Mutations in a nanobody against a Corallococcus ABM domain-containing protein

The target was an ABM domain-containing protein from Corallococcus: MEQAARERITLVEVLERTAPFPVFTATVQAAVQRLESEGVSSLLSIQFHARPDDTEVGVVITFADSRQVMEHIRRISSWPEFKALLGVAKPVDVRVYGRLGEEAQAWLRTMNVVSKVFESPVAGFVR

The starting nanobody, numbered sequentially along its chain, was: EVQLLESGGGLVQPGGSLRLSCAASGFDISKNLMSWVRQAPGKGPEWVSGILGIIDKTYYADSVKGRFTISRDNSKNTLYLQMNSLRAEDTAVYYCAKHSNYYSDGELFYYRGQGTLVTVSS

All structures and effects here came from computation, and none from experiment.

Introducing S to P at position 100 and E to D at position 107, both in CDR3, raised the binder's predicted affinity. The old residues had made backbone hydrogen bonds to the target's T18 and K90, respectively. Proline instead rested against T18, while aspartate made no lasting contact. The binder's I54 also settled against target P80 and A84, and its Y102 against target K90. Proline may have stiffened the loop, but neither mutation was tested alone. This mutant became the running best.

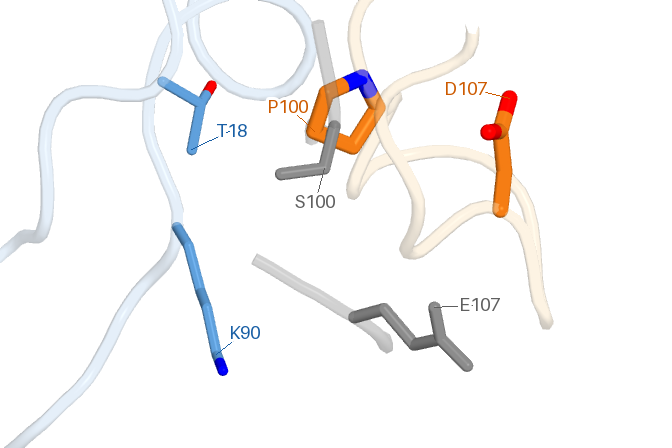
S to P at position 100 and E to D at position 107, with old side chains gray, new ones orange, and target T18 and K90 blue. These views use one predicted model apiece and draw its polar contacts as dashes; the text counts only contacts that most of the models share.

The outcome of L to S at position 33, I to V at 55, Y to W at 59 and H to I at 99 was a large predicted loss of binding. In CDR1, L33 had touched target A19 and V23. In CDR2, I55 had covered target P80 and A84, and Y59 target V23 and A26. In CDR3, H99 had hydrogen-bonded to the target's T18 backbone, which an isoleucine side chain cannot do. The mutant could not be placed reliably, so its contacts were unknown, and it was dropped.

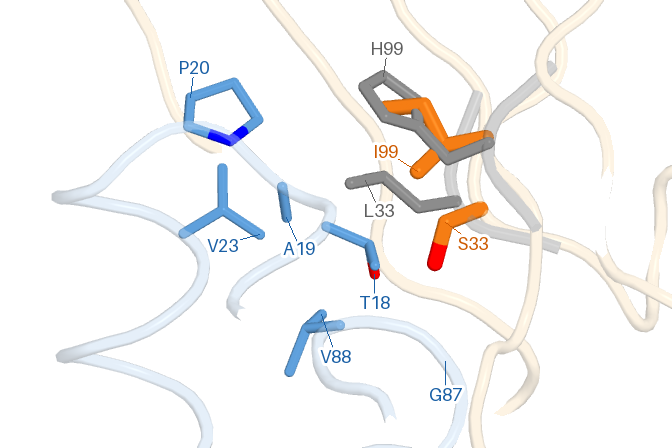
L to S at position 33 and H to I at 99, overlaid on the earlier pose, with target T18, A19, P20, V23, G87 and V88.

The modelled interaction benefited from S to N at position 30, L to Q at 52, G to A at 53 and F to Y at 109. Only position 52, in CDR2, touched the target steadily: leucine had leaned on target A84, whereas glutamine's amide hydrogen-bonded to target T27. In CDR3, P100 loosened from target T18, but N101 and Y103 gained hydrogen bonds to the target backbone at K83 and S77. All four mutations were carried forward, their separate contributions unresolved.

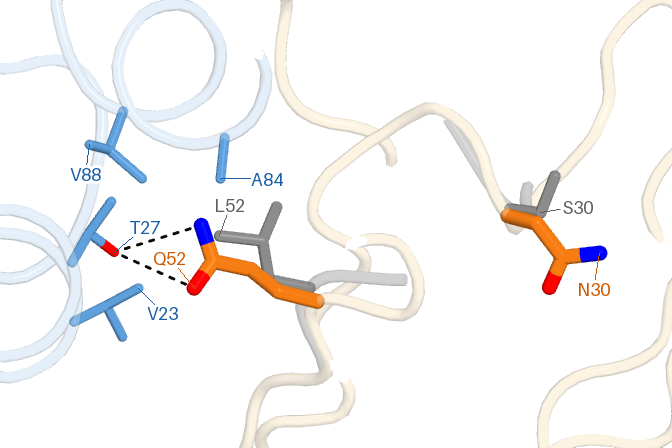
L to Q at position 52 and S to N at 30, with target V23, T27, A84 and V88.

Introducing Y to E at position 59, H to Y at 99, P to L at 100 and Y to E at 102 lowered the predicted affinity. The binder shifted. Its E59 still lay against target V23 and A26, plausibly a poor setting for a charge, and its L100 only grazed target G87. Binder positions 99 and 102 lost their hydrogen bonds to target T18 and L86, and those from binder Q52 and N101 went too. The running best stood.

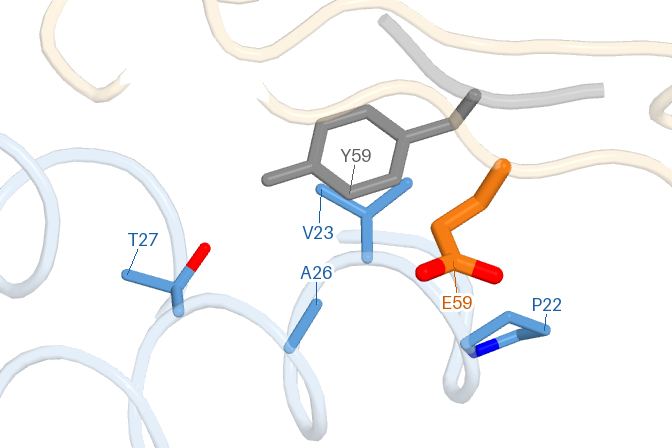
Y to E at position 59, with target P22, V23, A26 and T27.

The outcome of Q to G at position 52 with Y to H at 103 was a steep loss of computed binding, and the pair was discarded. Glycine removed the amide that had bonded to target T27. Histidine shortened a side chain that had reached the target's S77 backbone and lain across F82, K83 and L86. Either could have mattered, but no dependable bound structure emerged.

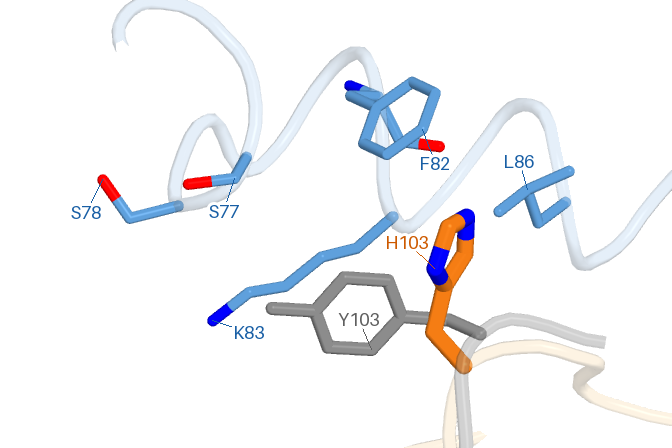
Y to H at position 103, overlaid on the earlier pose, with target S77, S78, F82, K83 and L86.

The predicted interaction benefited from S to D at position 104, in CDR3. Neither residue held a steady contact with the target, so the contacts did not explain the gain. The new negative charge might have complemented target lysines such as K83 and K90 from a distance. The mutation joined the running best.

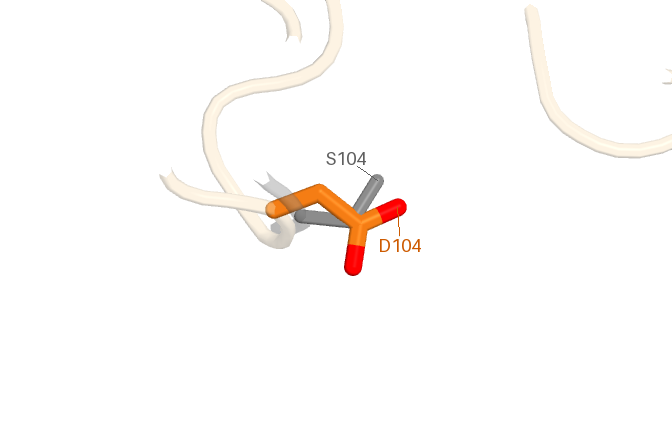
S to D at position 104, with no target residue near enough to draw.

Introducing Y to I at position 59 and N to S at 101 sharply lowered the expected affinity. Isoleucine still covered target V23 and A26 and added P22, but the shorter serine lost asparagine's bond to target K83 and its contact with G87. The binder's H99 and Y103 also lost their hydrogen bonds. That suggested a loosened CDR3, though the two mutations could not be separated. Neither was kept.

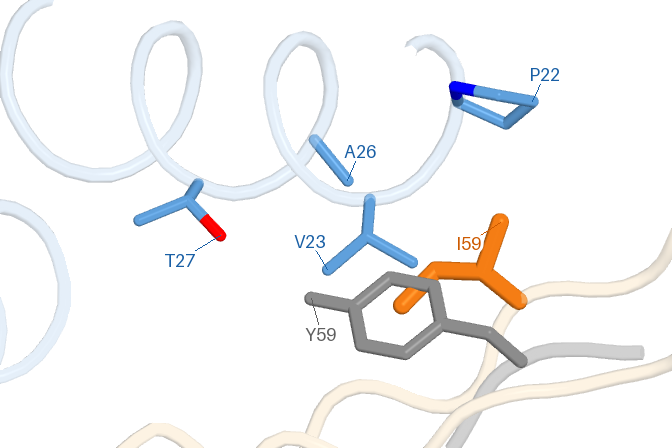
Y to I at position 59, with target P22, V23, A26 and T27.

The outcome of I to W at position 55, K to V at 57, N to T at 101 and Y to D at 102 was a large loss of modelled binding. The binder's K57 had made no steady contact, but I55 had fitted against target P80, E81 and A84, N101 against target K83 and G87, and Y102 against target A89, K90 and P91. Added bulk or the missing ring could have spoiled that fit, but there was no trustworthy structure to check. The mutant was set aside.

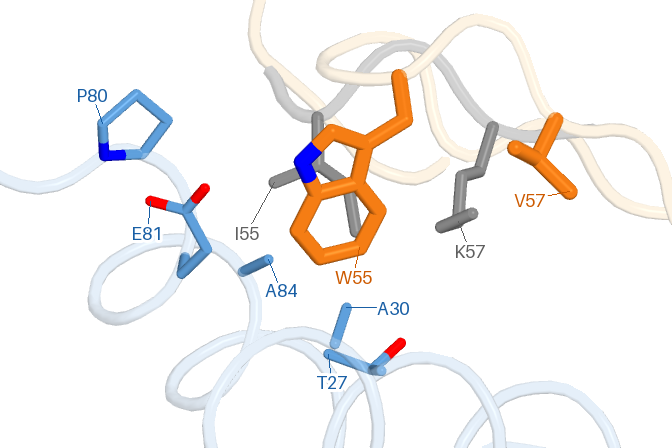
I to W at position 55 and K to V at 57, with target T27, A30, P80, E81 and A84.

The computed interaction suffered badly with Q to F at position 52, Y to K at 59, P to T at 100 and N to S at 101. Proline had only brushed the target. The other mutations removed the amides bonding to target T27 and K83, and put a charge where tyrosine had covered target V23 and A26. This mutant also had no convincing placement, and the running best remained.

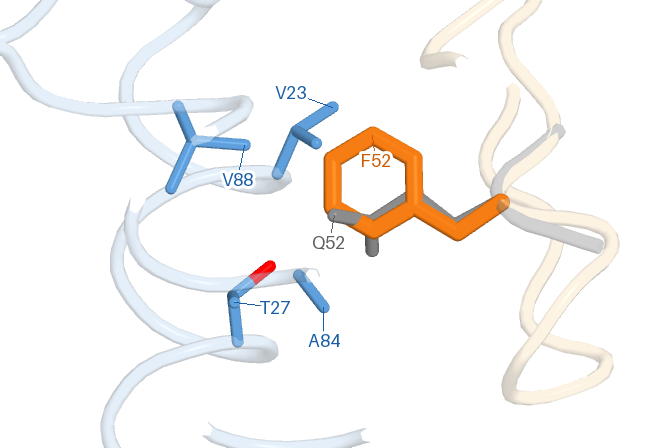
Q to F at position 52, overlaid on the earlier pose, with target V23, T27, A84 and V88.

Introducing N to H at position 101 lowered the predicted affinity. Histidine kept the bond to the target's K83 backbone and the contact with G87, and even added L86. However, the binder's Y103 lost its bond to target S77, so the larger ring may have disturbed the surrounding loop. Asparagine stayed.

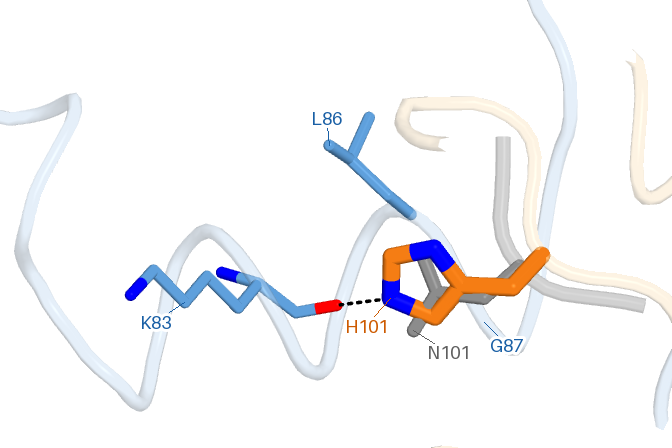
N to H at position 101, with target K83, L86 and G87.

The outcome of N to R at position 30 with N to L at 101 was a loss of predicted binding. Position 30, in CDR1, had no stable target contact before or after. Leucine's side chain could not hydrogen-bond and merely skimmed target K83, L86 and G87, while the binder's Y103 let go of target S77 and F82. Neither mutation was retained.

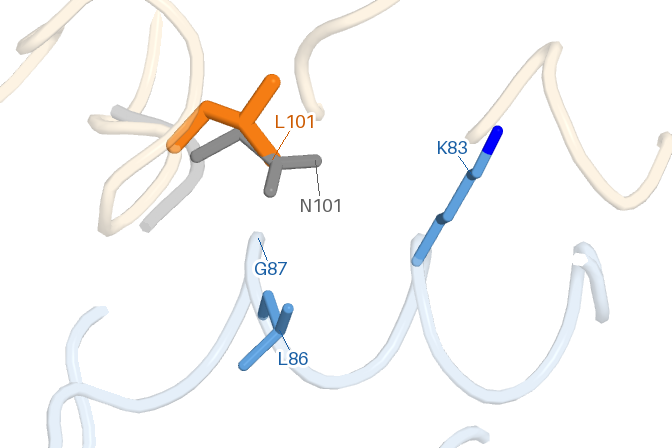
N to L at position 101, with target K83, L86 and G87.

The modelled interaction suffered greatly with I to F at position 54, P to I at 100, Y to F at 102 and Y to S at 103. Both phenylalanines kept most of the earlier contacts, and isoleucine reached target T18. Serine, though, hardly reached target L86 and gave up S77, F82 and K83, while the binder's I55 and N101 also lost contacts. The missing ring at 103 was a plausible but unproven cause. The running best held.

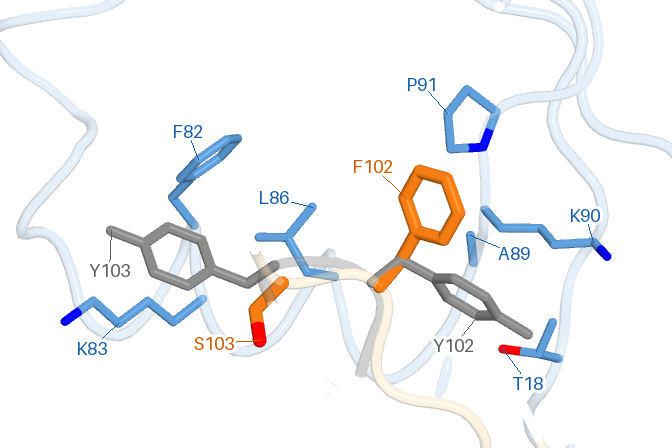
Y to F at position 102 and Y to S at 103, with target T18, F82, K83, L86, A89, K90 and P91.

Introducing Y to I at position 102 lowered the computed affinity. The backbone-to-backbone bond with target L86 survived, as did contact with K90 and P91. Yet the binder's N101 and Y103 lost their hydrogen bonds, suggesting that the branched side chain supported the loop's shape less well. Tyrosine was kept.

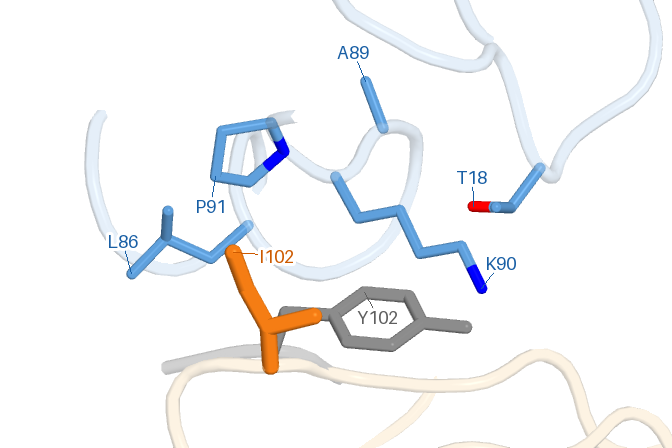
Y to I at position 102, with target T18, L86, A89, K90 and P91.

The outcome of Q to L at position 52 was a large predicted loss of binding. Restoring the starting leucine traded the hydrogen bond with target T27 for nonpolar contact with A84, and the binder's N101 lost its bond to target K83. This lone reversal showed that glutamine mattered in the running best, probably as a polar anchor for CDR2, and it remained.

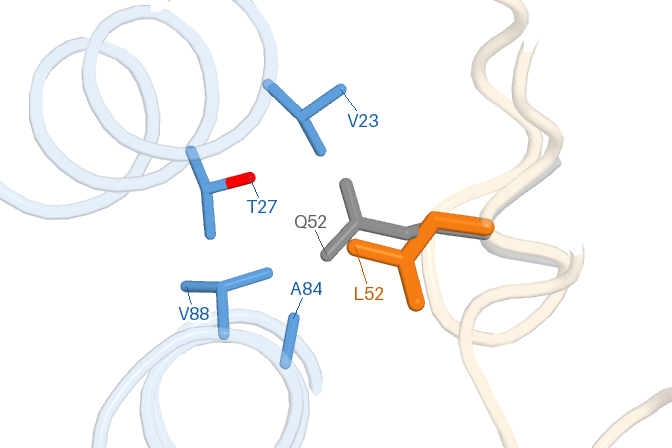
Q to L at position 52, with target V23, T27, A84 and V88.

The predicted interaction suffered heavily with N to L at position 101 alone, and the mutant was dropped. Leucine lay against target L86 instead of bonding to K83, and the binder's Y103 again released target S77 and F82. The loss had been milder alongside arginine at position 30, a difference the contacts did not clearly explain.

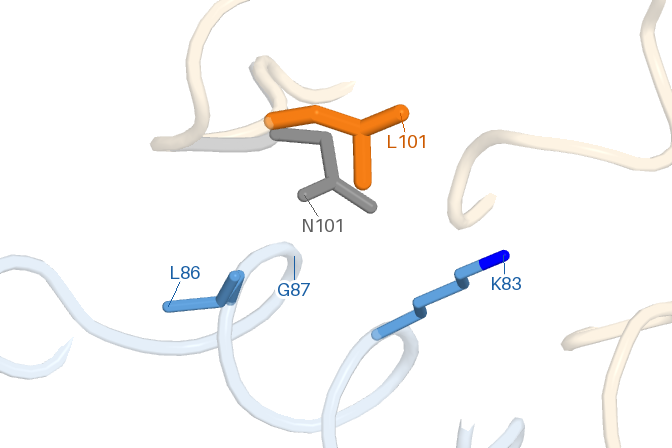
N to L at position 101, with target K83, L86 and G87.

The overall best, predicted to bind far better than the start, carried S to N at position 30, L to Q at 52, G to A at 53, S to P at 100, S to D at 104, E to D at 107 and F to Y at 109. Its sequence was: EVQLLESGGGLVQPGGSLRLSCAASGFDINKNLMSWVRQAPGKGPEWVSGIQAIIDKTYYADSVKGRFTISRDNSKNTLYLQMNSLRAEDTAVYYCAKHPNYYDDGDLYYYRGQGTLVTVSS

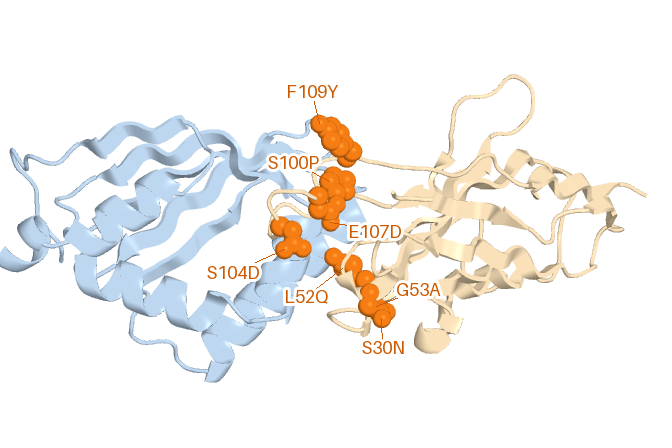
The final complex, with the target pale blue, the binder pale orange and the mutated side chains as orange spheres.

For this target, the predictions favored nonpolar contact held in place by hydrogen bonds. The binder's L33, W47 and Y59 covered the patch around target V23, and its I54 and I55 covered target P80 and A84, although none was tested alone. Position 52 was best served by glutamine reaching target T27. In CDR3, the favored residues were H99, a compact amide at 101 and tyrosines at 102 and 103, bonding to the target backbone at T18, K83, L86 and S77, respectively, with aspartate at 104 helping without steady contact. The predictions disfavored leucine at 52 or 101, histidine at 101 and isoleucine at 102, as well as combinations that put a charge at 59 or shrank the side chain at 103.